# Editing a minibinder against a MarR family regulator

An arginine on one helix of the target, with an aspartate a turn away, marked the site on this DNA-binding MarR family transcriptional regulator from Actinomycetospora. The site extended onto neighbouring strands and loops, and the binder had 77 residues.

Target sequence: MAEDVGSLALSLHRALALVGAQVEAITAREGVPLPHWLVLAALAADGDLAMGDLVAGTGLNDSTLTRVVDRLATSGLVYRGVDPADRRRVRVSLSDRGRALHVRLAPDVEAVERGLVEDAPVPVVALGHLRPSGDEAGTRAR

Starting binder: GIEQFEAESKSGEPYMVQIVYGNDPEEEELAEEAGTPLALYKIFKIPEDGFLNDPVEKVEHVPAETVYEKVEAFLQA

In silico complex, binder last:
Amino acid sequence: MAEDVGSLALSLHRALALVGAQVEAITAREGVPLPHWLVLAALAADGDLAMGDLVAGTGLNDSTLTRVVDRLATSGLVYRGVDPADRRRVRVSLSDRGRALHVRLAPDVEAVERGLVEDAPVPVVALGHLRPSGDEAGTRAR
Amino acid sequence: GIEQFEAESKSGEPYMVQIVYGNDPEEEELAEEAGTPLALYKIFKIPEDGFLNDPVEKVEHVPAETVYEKVEAFLQA
């Protein structure tokens, strides 16, 4: 239950491991590790995002995020570009190939996630309201 | 954090510089051993269409205090 406050971090850690393993079992069919999938899913849900928005939206640390974006760009799954509204910012976009990959995997990922939510003793929507300061991350694609 | 800015080479070519100050656990351990904060930096050539290809320069695990000097050295070459 959400009221098991004394072990919240432990419970969330275990939940991440469970959900992550289930999702990664699907994304591995295309050679996509979980952190890479999180970036692709964020871009699919929200469109082009600045690097700072990706950090906030995925929960990845800065070093991990930049390495993931590098790998995705090298693989042709995302583009990086100078933000036309602020040339001191880099924006990241799905390529056509990245969008196609997301389309191929998303239904199976969503089905697994839906199954885990239906069997979960806690309301998953409530977890989406746990946020880093100053960002709206809880509406990302599921 | 991630710091990004546009800079020009000696010949006036535009580049995007990206500096990442790590909080990856591996980088924290390396910084403790080095006795100074570490960073990585990447330098991208900016073509006319604004899309950034792979970095032309990528250097990891450098003392954060040296990054601007190293970036400037690249741009002046």

All structures and outcomes here were computed from models of the interface, not measured.

## 1. Q4S

Q4, on the binder's first strand, rested against target V90. Scoring Q4S suggested better predicted binding, and it became the running best. Serine only grazed target R88 and V90. Binder M16 picked up target V82, while binder D24 lost its salt bridge to target R67. These contacts did not explain the gain.

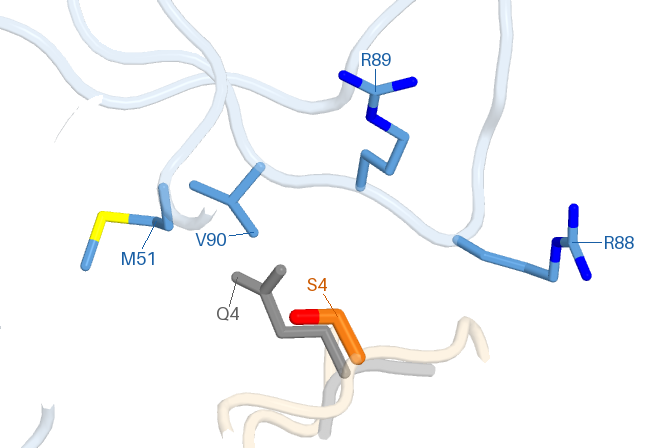
Q4S beside target M51, R88, R89 and V90, with the old side chain gray, the new one orange and target residues blue. These views use one predicted model apiece and draw its polar contacts as dashes; the text counts only contacts that most of the models share.

## 2. E6M + Q18L + D54H

Binder E6 paired with target R87, and Q18 brushed target M51, T66 and V90. Binder D54 hydrogen-bonded to target T74 and paired with R80. The variant was predicted to associate far less readily than the running best and was dropped. No reliable pose emerged. Removing acids that faced arginines was a plausible cause, though no edit was isolated.

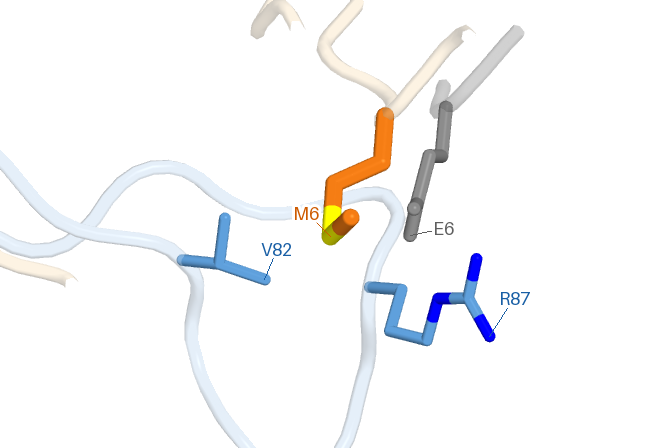
E6M with target V82 and R87.

## 3. K42Y

K42, on the binder's third strand, formed a salt bridge with target D70. Predicted binding after K42Y was far better than that of the running best, so the edit was kept. Tyrosine lay against target T66 and D70, and binder V20 and N23 gained contacts along target N61 to S63, although some hydrogen bonds elsewhere disappeared. A broad ring probably fitted this helix face better than a flexible charged chain.

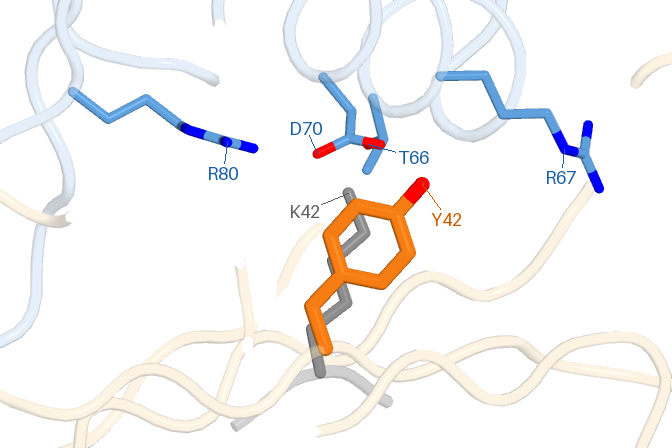
K42Y with target T66, R67, D70 and R80.

## 4. G50R

Binder loop residue G50 made a backbone-to-backbone hydrogen bond with target V82. When G50R was introduced, the predicted verdict was essentially no change, and it was set aside. Arginine preserved the bond and leaned on V82, but brought its positive charge near target R87. Packing and repulsion may have cancelled.

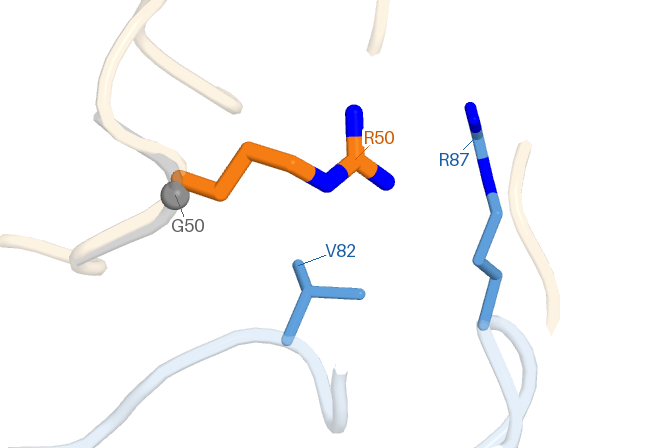
G50R with target V82 and R87.

## 5. S4Y

Binder S4 lightly touched target R88 and V90. With S4Y in place, modelled binding was about the same as for the running best, which retained serine. The ring covered target M51, R88 and V90, but binder M16, I46 and L52 each gave up some packing, perhaps offsetting that benefit.

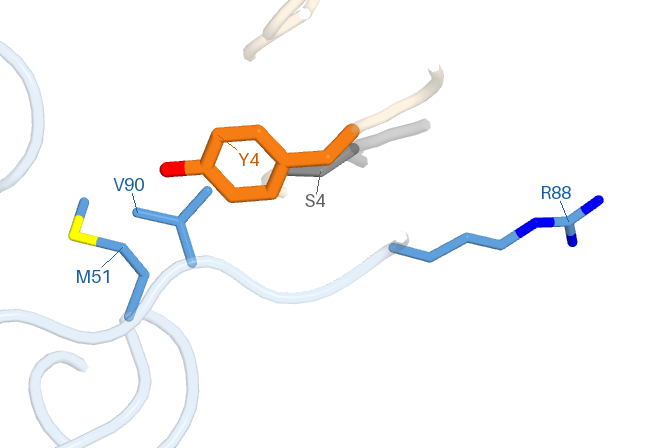
S4Y with target M51, R88 and V90.

## 6. Q18E + D24G + Y42D

Binder Q18 skimmed target M51, T66 and V90, while Y42 lay on target T66 and D70. Binder D24 touched target N61, hydrogen-bonded to S63 and T64, and paired with R67. Scoring the combination suggested far poorer predicted binding, and it was discarded. E18 remained marginal, G24 retained only a trace of contact with N61, and D42 placed an acid beside target D70. Both the lost polar network and that repulsion probably contributed.

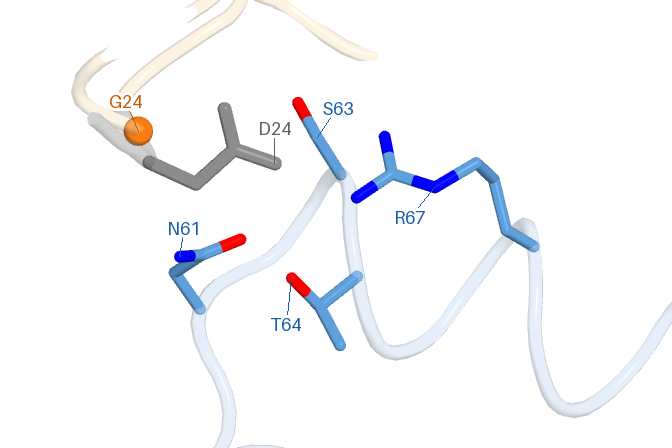
D24G with target N61, S63, T64 and R67.

## 7. S4R + M16Y + G50D

Binder S4 grazed target R88 and V90, M16 rested on target V82 and V90, and G50 bonded to the V82 backbone. In the model, this variant associated far less readily than the running best and was not kept. Its placement was uncertain, leaving the cause open. Crowding near V90, or a new arginine near target R88, might have interfered.

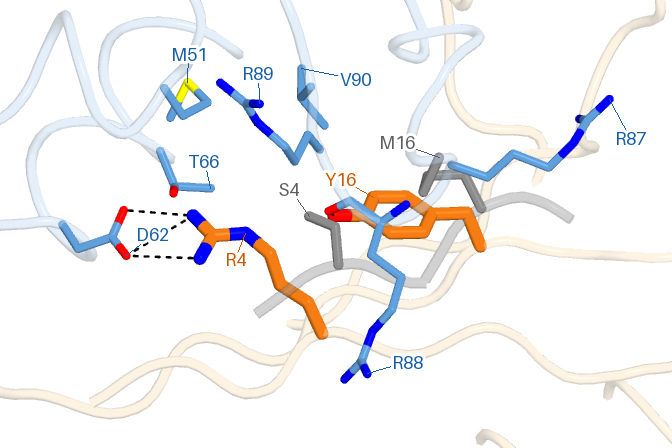
M16Y and S4R with target M51, D62, T66, R87, R88, R89 and V90.

## 8. F51Y

Binder loop residue F51 made slight contact with target Y79, R80 and G81. Computed binding after F51Y was on par with that of the running best, so phenylalanine stayed. Tyrosine touched the same residues just as lightly, and its hydroxyl apparently found no partner.

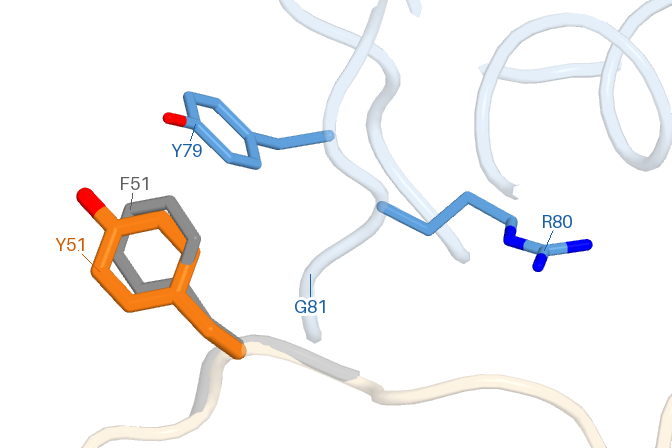
F51Y with target Y79, R80 and G81.

## 9. N23Q + D24E + L52Y

Binder N23 touched target N61 and bonded to the D62 backbone, while D24 engaged target N61, S63, T64 and R67. Binder L52 shared a backbone hydrogen bond with target R80 and nestled against R80, G81, V82 and V90. The predicted verdict on these edits was severe impairment, and they were rejected. No dependable complex was obtained. Each edit enlarged a side chain in close contact, so crowding was plausible but could not be localized.

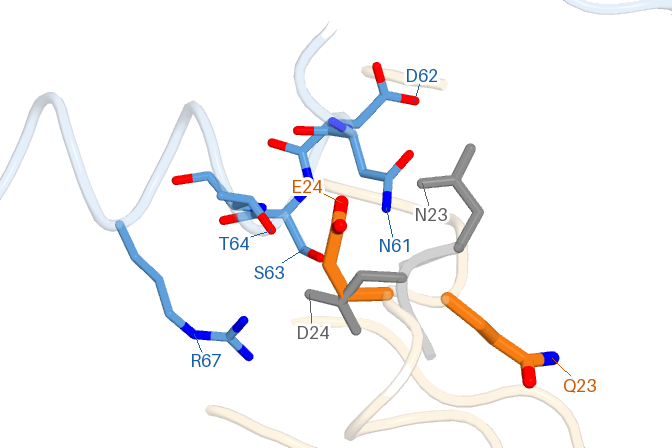
D24E and N23Q, overlaid on the earlier design's pose, with target N61, D62, S63, T64 and R67.

## 10. E27Q

E27, on the binder's first helix, formed a salt bridge with target R67. With E27Q in place, predicted binding was weaker than for the running best, and glutamate was retained. Glutamine merely brushed target S63 and R67, and binder N23 lost its contacts with target N61 and D62. Since the two side chains are similar in size, the charge likely mattered.

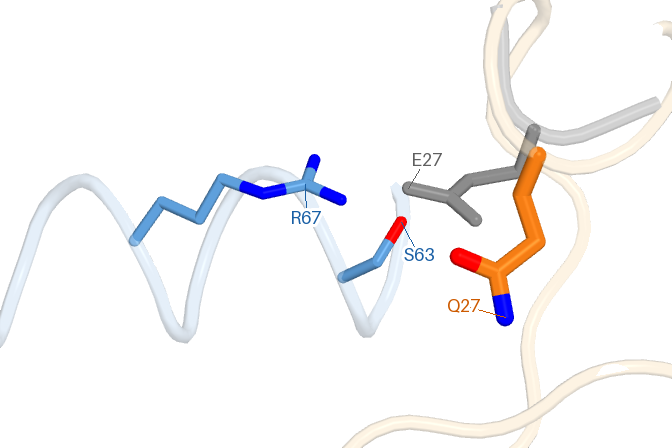
E27Q with target S63 and R67.

## 11. F44N

F44, on the binder's third strand, lay against target R80. Scoring F44N suggested poorer predicted binding, so it was dropped. Asparagine hardly reached R80, although binder Q18 gained packing on target V90. An aromatic face can cover an arginine's flat guanidinium group and aliphatic stem, which a small amide probably could not match.

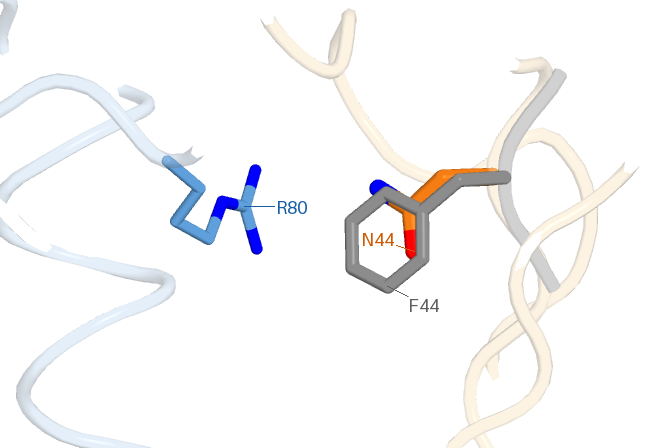
F44N with target R80.

## 12. G1D + D24L + F44L

Binder G1 hydrogen-bonded through its backbone to target D62, D24 engaged target N61, S63, T64 and R67, and F44 covered target R80. This variant was predicted to associate far less readily than the running best and was discarded. The model found no convincing arrangement. An acid near D62, the missing charge at 24 and the missing ring at 44 were all possible causes.

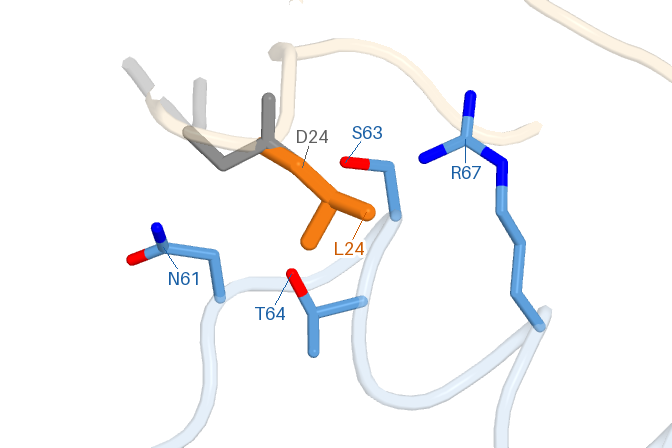
D24L, overlaid on the earlier design's pose, with target N61, S63, T64 and R67.

## 13. F51W

Binder F51 still only skimmed target Y79, R80 and G81. Modelled binding after F51W was on par with that of the running best, which was left unchanged. Tryptophan settled against all three and reached target S93. The added contact brought no evident benefit, suggesting a position indifferent to the choice of ring.

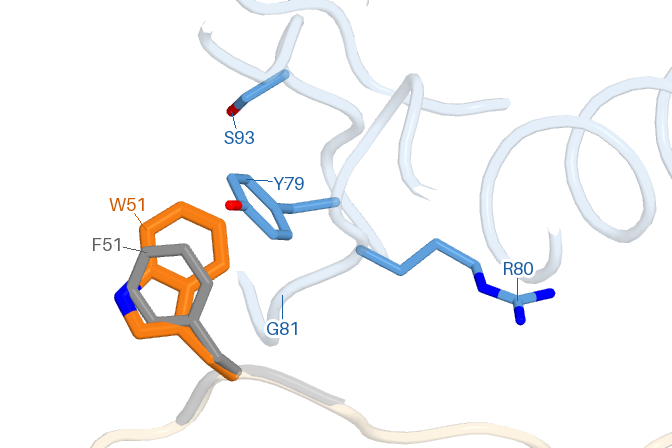
F51W with target Y79, R80, G81 and S93.

## 14. E60S

E60, on the binder's fourth strand, paired with target R67. When E60S was introduced, the predicted verdict was impairment, and the edit was not kept. Serine held no lasting contact with the target. As with binder E27, the loss suggested that R67 favored several acidic partners together.

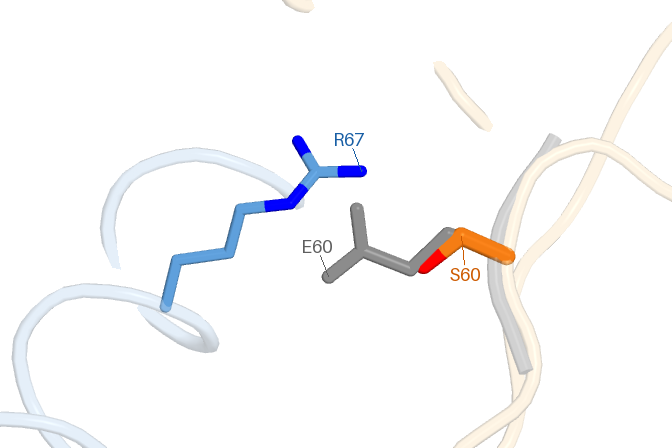
E60S with target R67.

## 15. S4Y + I46L + G50R

Binder S4 grazed target R88 and V90, loop residue I46 rested on target V82, and G50 bonded to the V82 backbone. With these edits in place, predicted binding was stronger, and the variant became the running best. Y4 covered target M51, R88 and V90. L46 eased away from V82, while R50 packed there and kept the backbone bond, still close to target R87. Binder Q18, N53 and D54 gained hydrogen bonds, though N23 lost its contacts. S4Y and G50R had each been neutral alone, and I46L was never tried separately, so no single edit could be credited.

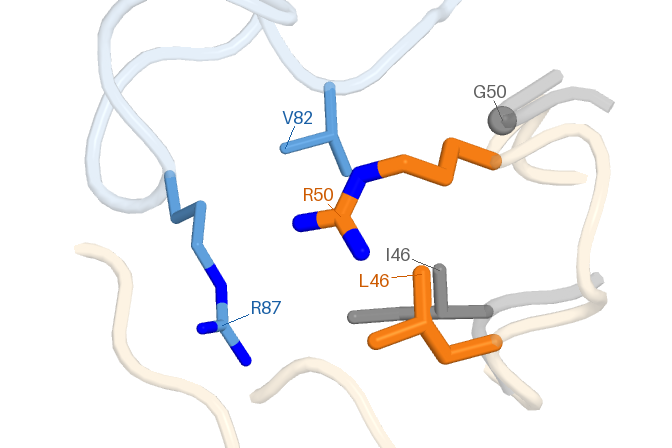
G50R and I46L with target V82 and R87.

## 16. Y4E + G22D + F51Y

Binder Y4 lay on target M51, R88 and V90, G22 brushed target S63, and F51 rested on target Y79. Scoring the combination suggested poorer predicted binding, and it was dropped. E4 touched target R89 and V90 and bonded to the V90 backbone, D22 paired with target R67, and Y51 stayed on Y79. Losing the ring at binder position 4 may have outweighed the new salt bridge, but this was not isolated.

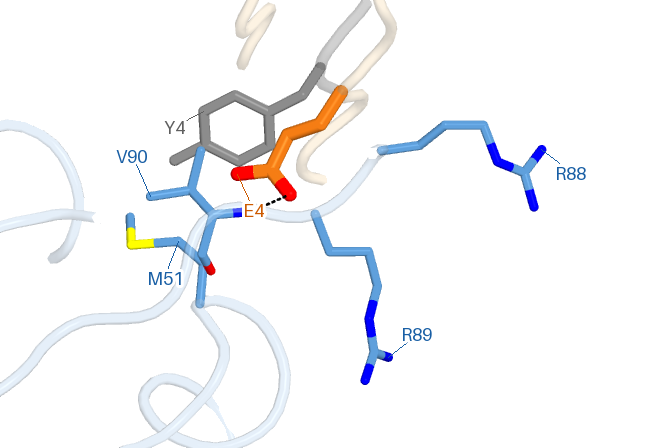
Y4E with target M51, R88, R89 and V90.

## What the predictions favored

The overall best was candidate 15, carrying Q4Y + K42Y + I46L + G50R relative to the start. It had a confidently modelled interface and far better predicted binding than the starting binder.

Final binder: GIEYFEAESKSGEPYMVQIVYGNDPEEEELAEEAGTPLALYYIFKLPEDRFLNDPVEKVEHVPAETVYEKVEAFLQA

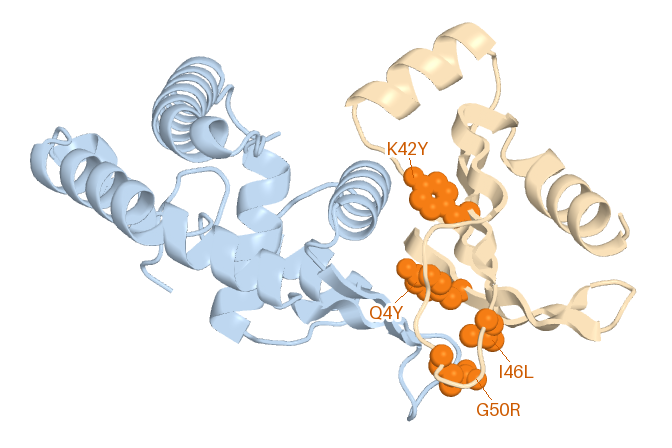
The final complex, with the target pale blue, the binder pale orange and side chains that differ from the start as orange spheres.

On the target's helix, the predictions favored acids around R67, supplied by binder E27, E60 and D24, although D24 was only changed alongside other edits. They also favored tyrosine at binder position 42 over target T66 and D70, while binder K58 paired with D70.

On the target's strands, they favored phenylalanine at binder position 44 against R80. Binder residues 50 and 52 supplied backbone hydrogen bonds to target V82 and R80, with L52 providing hydrophobic packing. Binder position 51 accepted any of the aromatics tried, and position 4 tolerated serine or tyrosine.

The predictions argued against removing acids from around target R67 or shrinking binder F44 to a small polar residue. Less certainly, they disfavored acids beside target D62 or D70, loss of binder E6 and D54, and enlargement of binder residues 23, 24 and 52. Extra contacts alone did not ensure better predicted binding.